Design review of a minibinder against a Mesorhizobium DUF982 protein

An arginine on a loop marks the binding site of this DUF982 domain-containing protein from Mesorhizobium, placing a positive charge beside a largely uncharged helical surface. Nothing here is measured in a lab: structures and outcomes alike are computed.

Target sequence: MRDRMFFTPVAVSVGAGHKRMIASLSDMHEFLTEFPPSRRRLSYGAAVRACEAARAEEIAAESARDALITFAVTAGILWPADQPIVSVKPAVRGHSGFAG

Starting binder, 90 residues: SSFPEMVENAAEEILELAKNGGGDVSAAIDKYKRVAKKITSRRRFYLYLSAINFLVRSSGLSKKVKEKLDKFFEEEFKGVDTRPFPEDDQ

Predicted complex (target, then binder):
Amino acid sequence: MRDRMFFTPVAVSVGAGHKRMIASLSDMHEFLTEFPPSRRRLSYGAAVRACEAARAEEIAAESARDALITFAVTAGILWPADQPIVSVKPAVRGHSGFAG
Amino acid sequence: SSFPEMVENAAEEILELAKNGGGDVSAAIDKYKRVAKKITSRRRFYLYLSAINFLVRSSGLSKKVKEKLDKFFEEEFKGVDTRPFPEDDQ
Repeated sequence: MRDRMFFTPVAVSVGAGHKRMIASLSDMHEFLTEFPPSRRRLSYGAAVRACEAARAEEIAAESARDALITFAVTAGILWPADQPIVSVKPAVRGHSGFAG
Repeated sequence: SSFPEMVENAAEEILELAKNGGGDVSAAIDKYKRVAKKITSRRRFYLYLSAINFLVRSSGLSKKVKEKLDKFFEEEFKGVDTRPFPEDDQ
């Protein structure tokens, strides 16, 4: 199968501190197929549909990557899990109305 | 932690409110904002906004409802989206 690559891989946690890199539509399909059925909610279905649509060239591969990120967030498996983004821009200037 | 579950639950409720609003998205936006107030991390807020926006766009909601929500989320991204790119501080 000729694969569509993501510009930037998505790293997910697969338990016990193990990281899995998902770099393509093929990787995404394989990962989603392995995901436990009992944990499949709204975002899982969206990720499966996006992966299928991207493999059919109906949407861009990066759009399927967005679906994968959404799924990883809601499944609690985005690596590193839920850590603040460490950036050179300080939060002190910040549009921090959501925090306060 | 409850963040992943909070996001999934919020998404499901927001979509239901938008579907049942008769073309009015204000209840869905109010729910979005109530959950957003519980999020104190810039990274978590960005993930939340991105997830909800994506799930709305990928949903079975009508085109008119999606367009209204898209305009709201576009404004939300203007307030936050520029922060993931370094050097926005001038």

The binder initially meets the target through helices 1 and 3. Each trial changes binder residues in the working design, the best so far, and is compared with it.

Trial 1 makes p.Leu15Glu + p.Phe85Ile. Leu15 in helix 1 rests against target Leu42, while loop residue Phe85 has no lasting contact. From what the model says, the pair likely diminishes binding greatly. No reliable pose emerges, perhaps because a carboxylate is a poor partner for leucine.

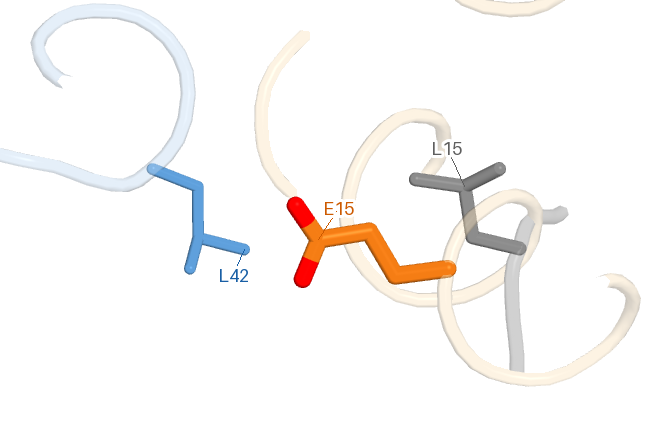
Close-up of p.Leu15Glu by target Leu42, with the old side chain gray, the new one orange and target residues blue. Throughout, dashed lines are the polar contacts of just the one model drawn; the text follows the consensus of the predictions, so the two can differ.

Trial 2 makes p.Glu8Ala + p.Asp81Lys. Glu8 in helix 1 touches target Arg41 and Thr74, and hydrogen bonds to target Ser43, Thr74 and the backbone of Leu42 and Ser43. Asp81 in helix 4 has no regular partner. Taken together, the changes appear to favor predicted binding, and both are carried forward. The pose shifts: Ala8 only grazes target Arg41 and Thr74, Lys81 stays unengaged, binder Glu5 gains a salt bridge to target Arg41, and binder Leu55 leaves target Leu42. Burying the glutamate may have cost more than its hydrogen bonds repaid, though neither change is tested alone.

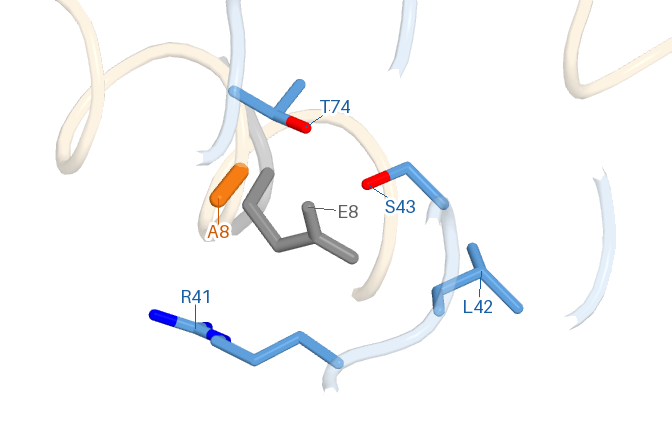
Close-up of p.Glu8Ala with target Arg41, Leu42, Ser43 and Thr74.

Trial 3 makes p.Asn9Asp + p.Ala51Ser. Asn9 in helix 1 hydrogen bonds to target Arg41, and Ala51 in helix 3 brushes target Thr70. Judged against the working design, the pair confers improved predicted binding, and both changes are kept. The binder moves again, with Asp9 replacing Glu5 in a salt bridge to target Arg41 and Ser51 lightly touching target Thr70 and Val73. A better placed charge pair is a plausible reason, but the serine may contribute.

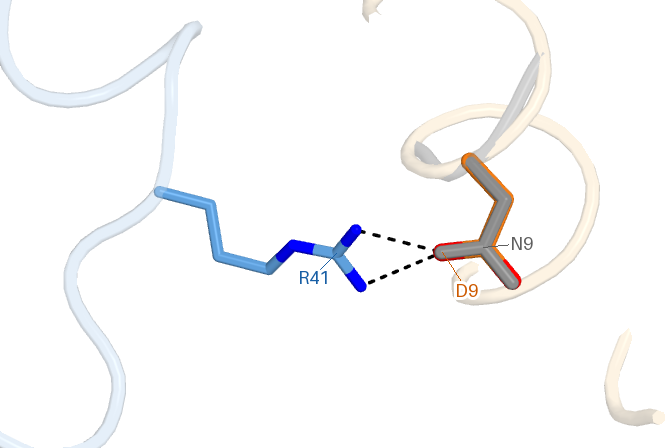
Overlay of p.Asn9Asp beside target Arg41.

Trial 4 makes p.Phe77Glu + p.Val80Gly in helix 4. Phe77 has no lasting contact, and Val80 grazes target Val86. In the model, the pair probably impairs binding severely. Neither new residue engages the target, although a shifted pose adds contacts through binder Glu12, Tyr48 and Ser51. Those gains do not explain the result; losing two hydrophobic side chains may loosen the binder's fold.

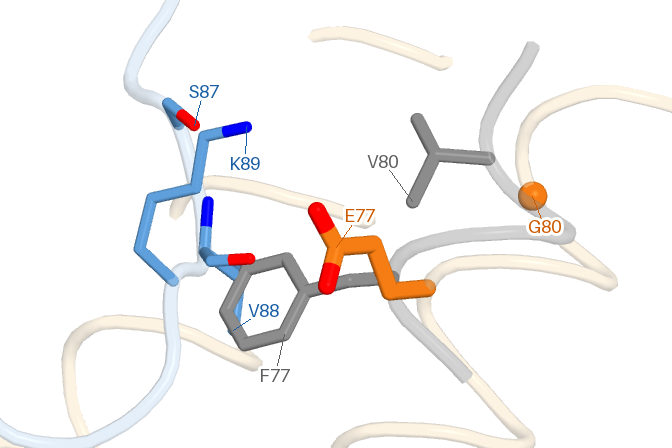
Overlay of p.Phe77Glu + p.Val80Gly with target Ser87, Val88 and Lys89.

Trial 5 logs p.Phe3Asp + p.Leu15Met in helix 1, where Phe3 brushes target Val73 and Leu15 lies against target Leu42. Predicted affinity for the target: much worsened. The binder has no dependable placement. Methionine keeps position 15 nonpolar, so leucine's shape may matter, or the new charge at position 3 may be responsible.

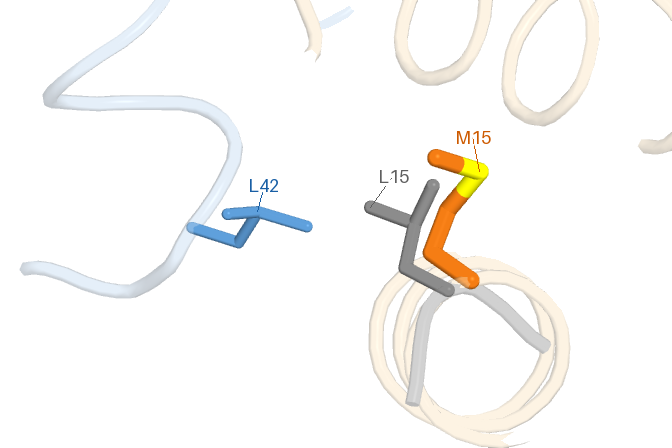
Overlay of p.Leu15Met beside target Leu42.

Trial 6 makes p.Arg42Gly + p.Ser50Arg in helix 3. Binder Arg42 leans on target Val86, while Ser50 has no regular partner. For this binder, the pair greatly hinders predicted binding. In the altered pose, Arg50 forms a salt bridge with target Asp66, but Gly42 loses contact. Lost packing and a more flexible helix may outweigh the new charge pair.

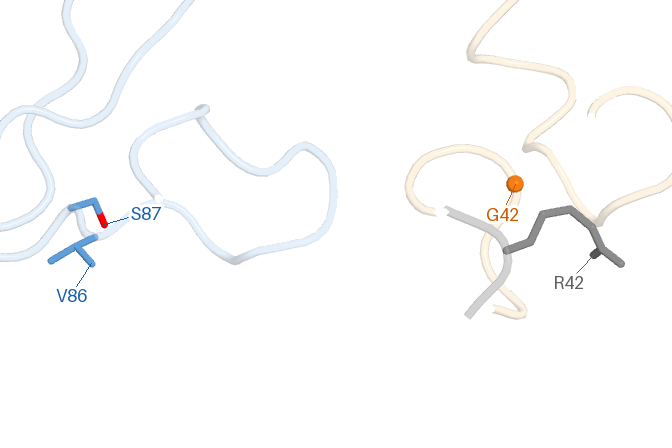
Close-up of p.Arg42Gly with target Val86 and Ser87.

Trial 7 makes p.Pro4Asn + p.Glu12Asp in helix 1. Pro4 sits against target Gly76; Glu12 forms a salt bridge with target Arg41 and touches target Leu42. The model says the pair likely diminishes binding sharply, and it offers no trustworthy pose. Aspartate keeps the charge but may lack the reach, while asparagine gives up proline's rigid ring.

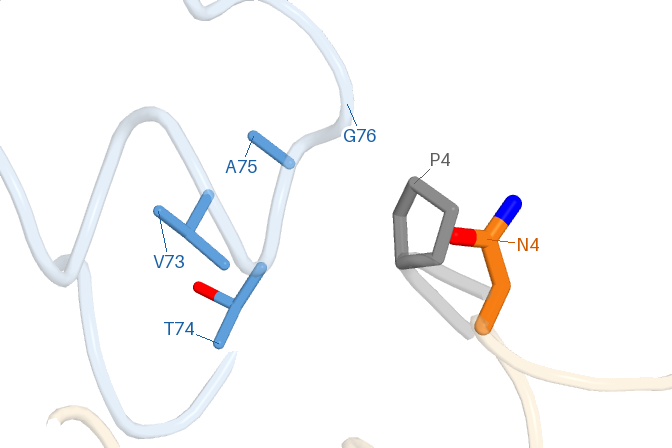
Overlay of p.Pro4Asn with target Val73 through Gly76.

Trial 8 makes p.Arg42Ile + p.Tyr46Asp, replacing two helix 3 residues that press on target Val86. Taken together, they appear to disfavor predicted binding strongly. The pose moves, Ile42 makes no lasting contact, and Asp46 only skims that valine. Long or broad side chains seem better able to cover it.

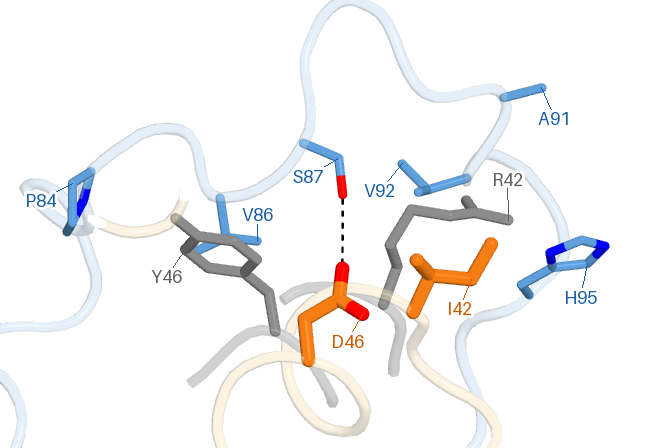
Close-up of p.Arg42Ile + p.Tyr46Asp with target Pro84, Val86 and Ser87.

Trial 9 makes p.Phe3His + p.Arg43Glu. Phe3 grazes target Val73, and Arg43 in helix 3 lies along target Gln83. Against the working design, the pair confers greatly diminished predicted binding. The pose becomes uncertain, possibly through the charge reversal or the more polar ring at position 3.

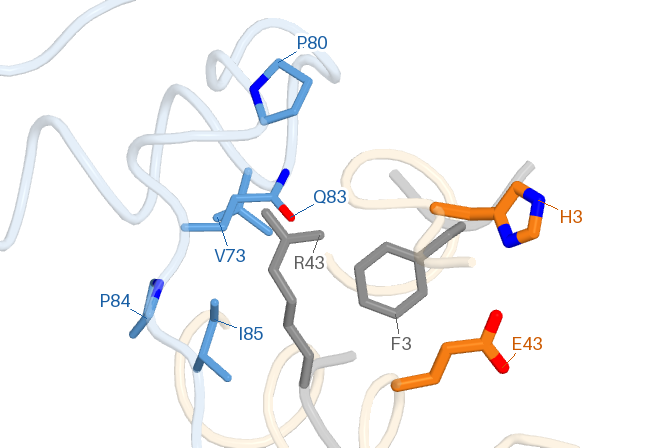
Overlay of p.Phe3His + p.Arg43Glu with target Val73, Pro80 and Gln83.

Trial 10 makes p.Arg42Pro + p.Arg43Thr, replacing the arginines that meet target Val86 and Gln83 respectively. The pair probably impairs binding, a plain computed loss. In a shifted pose, Pro42 trades target Val86 for Val88 and Phe98, while Thr43 retains target Gln83. That packing may partly offset losing the arginines.

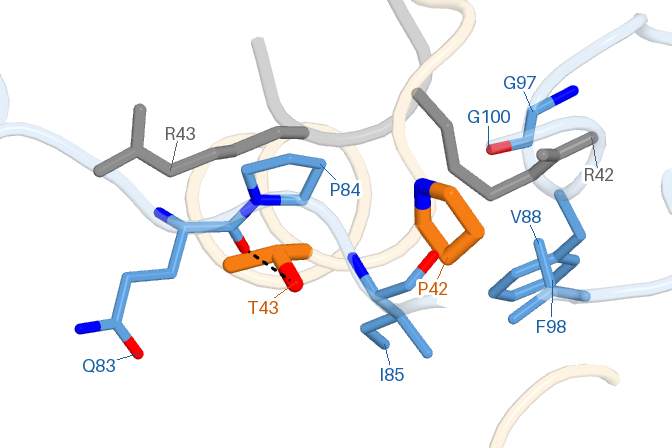
Close-up of p.Arg42Pro + p.Arg43Thr with target Gln83, Val88 and Phe98.

Trial 11 logs p.Glu12Tyr + p.Leu55Asn. Glu12 pairs with target Arg41, and Leu55 in helix 3 now contacts target Leu42, Ser43 and Thr70. Expected affinity for the target: far lower. No convincing pose remains, plausibly because a salt bridge and nonpolar packing are removed together.

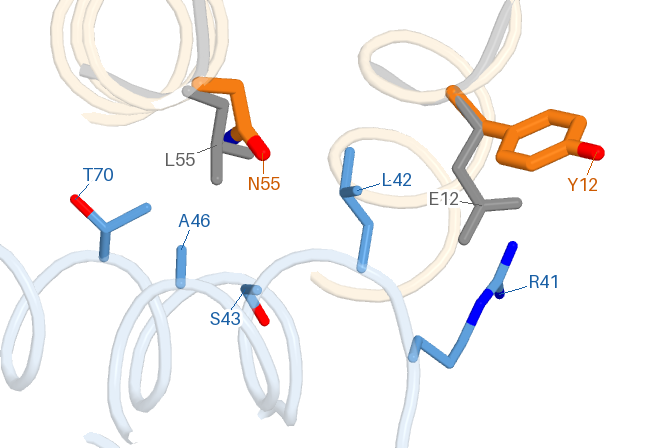
Overlay of p.Glu12Tyr + p.Leu55Asn with target Arg41, Leu42, Ser43 and Thr70.

Trial 12 makes p.Pro4Leu + p.Ser58Glu. Pro4 meets target Gly76, and Ser58 in helix 3 skims target Ala46 and Arg49. For this binder, the pair badly hinders modelled binding. The complex is too uncertain to show any pairing of Glu58 with target Arg49. Either larger side chain could crowd the interface.

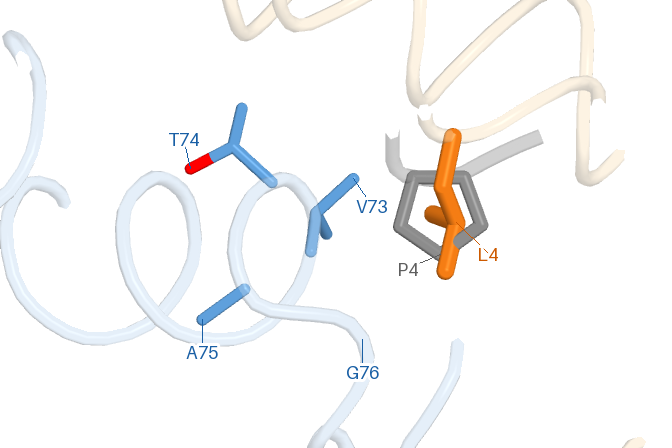
Overlay of p.Pro4Leu with target Val73 through Gly76.

Trial 13 makes p.Lys81Phe + p.Thr82Val in helix 4. In the working design, Lys81 rests on target Val88, while Thr82 has no lasting contact. Going by the model, the pair likely diminishes binding greatly. With no reliable pose, contacts cannot say why; this stretch may need polar side chains.

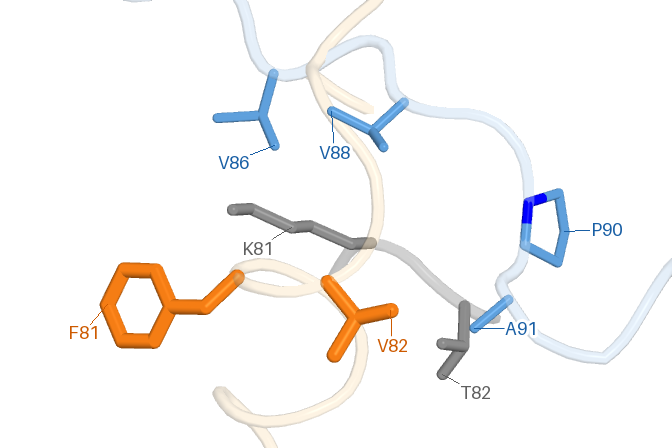
Overlay of p.Lys81Phe + p.Thr82Val with target Val86, Val88 and Pro90.

Trial 14 makes p.Pro4Asn + p.Phe54Ser. Pro4 touches target Gly76, and Phe54 in helix 3 spans target Asp66, Ala67 and Thr70. Together, the changes appear to disfavor predicted binding heavily, leaving the pose unresolved. Serine cannot cover what the ring does, but p.Pro4Asn also features in trial 7 and could itself account for the loss.

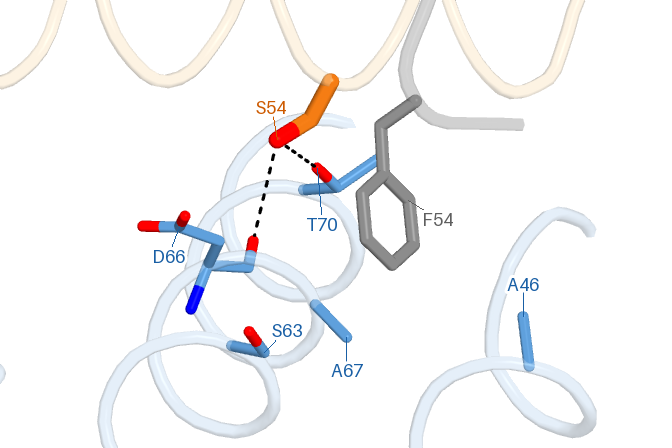
Close-up of p.Phe54Ser with target Asp66, Ala67 and Thr70.

Trial 15 makes p.Pro4Gln + p.Ser51Phe. Pro4 abuts target Gly76, and Ser51 brushes target Thr70 and Val73. Compared with the working design, the pair confers much weaker predicted binding. No clear placement emerges. Phenylalanine may be too bulky where alanine and serine fit, though proline is again lost too.

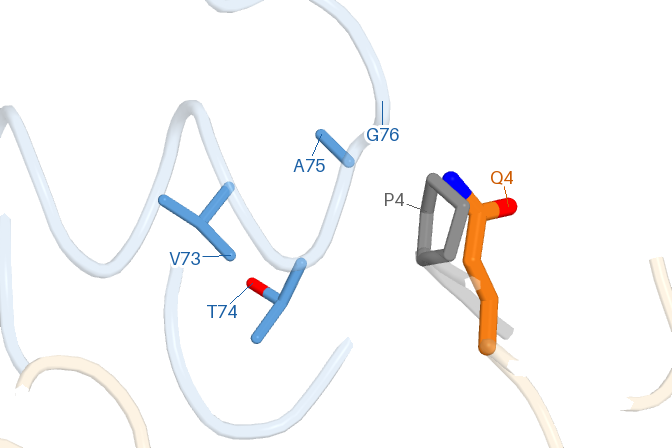
Overlay of p.Pro4Gln with target Val73 through Gly76.

Trial 16 makes p.Phe3Leu + p.Arg43Leu. Phe3 skims target Val73, and Arg43 contacts target Gln83. The pair probably impairs modelled binding severely, and the pose is in doubt. Nonpolar character alone seems insufficient to replace the aromatic ring, the arginine, or both.

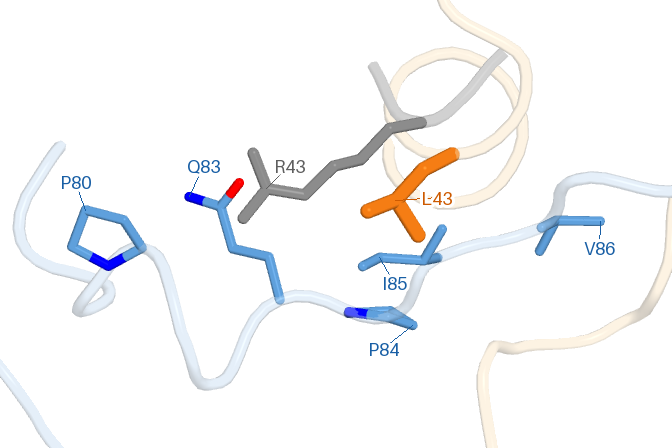
Overlay of p.Arg43Leu with target Pro80, Gln83 and Ile85.

Trial 17 logs p.Val7Glu + p.Ser51Glu. Val7 in helix 1 sits on target Thr74, and Ser51 lightly meets target Thr70 and Val73. Computed affinity for the target: sharply worsened. The binder finds no settled position, perhaps because docking would bury carboxylates against an uncharged patch.

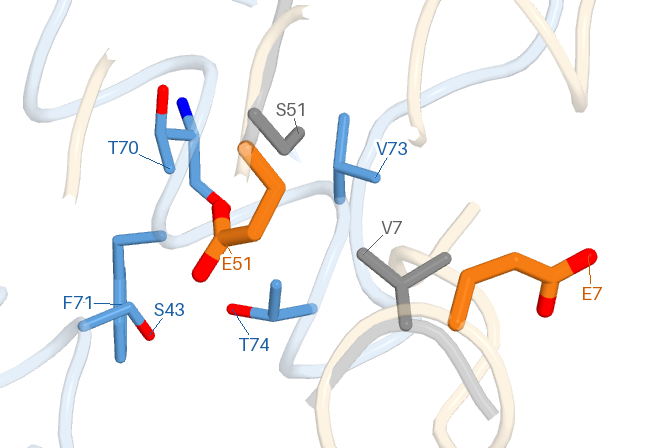
Overlay of p.Val7Glu + p.Ser51Glu with target Thr70, Val73 and Thr74.

Trial 18 makes p.Leu47Arg + p.Leu55Gln in helix 3. Leu47 covers target Val73, and Leu55 meets target Leu42, Ser43 and Thr70. For this binder, the pair greatly hinders predicted binding. No credible pose results, suggesting that at least one of these positions needs a hydrophobic side chain.

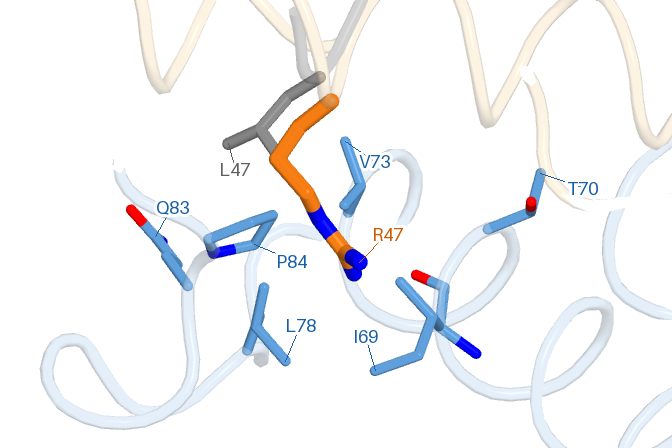
Overlay of p.Leu47Arg with target Ile69, Thr70 and Val73.

The best design overall comes from trial 3 and carries p.Glu8Ala + p.Asn9Asp + p.Ala51Ser + p.Asp81Lys. It is predicted to bind far better than the start, with a confidently modelled interface.

Final sequence: SSFPEMVADAAEEILELAKNGGGDVSAAIDKYKRVAKKITSRRRFYLYLSSINFLVRSSGLSKKVKEKLDKFFEEEFKGVKTRPFPEDDQ

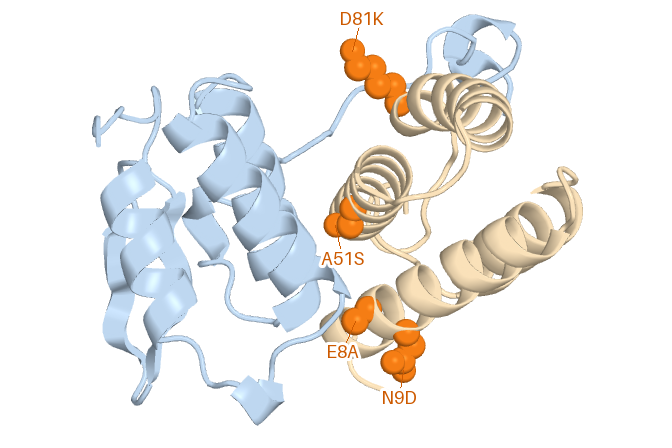
The whole final complex, with the target pale blue, the binder pale orange and side chains that differ from the start as orange spheres.

The predictions favor a binder that meets target Arg41 with acidic Asp9 and Glu12 and a small Ala8. Nonpolar residues carry the adjoining surface: binder Pro4 on target Gly76, Val7 on target Thr74, Leu15 on target Leu42, Leu47 on target Val73, and Phe54 and Leu55 around target Thr70. Long or aromatic side chains suit the target's loop, with binder Arg43 on target Gln83, binder Arg42 and Tyr46 on target Val86, and binder Lys81 on target Val88.

In the binder, the predictions argue against polar replacements on the nonpolar face, bulk or charge at position 51, replacing Phe3 or Pro4, and stripping hydrophobic residues from helix 4. An added salt bridge does not guarantee a predicted gain when packing is lost elsewhere. Because every trial pairs two changes, each single-position preference remains an inference.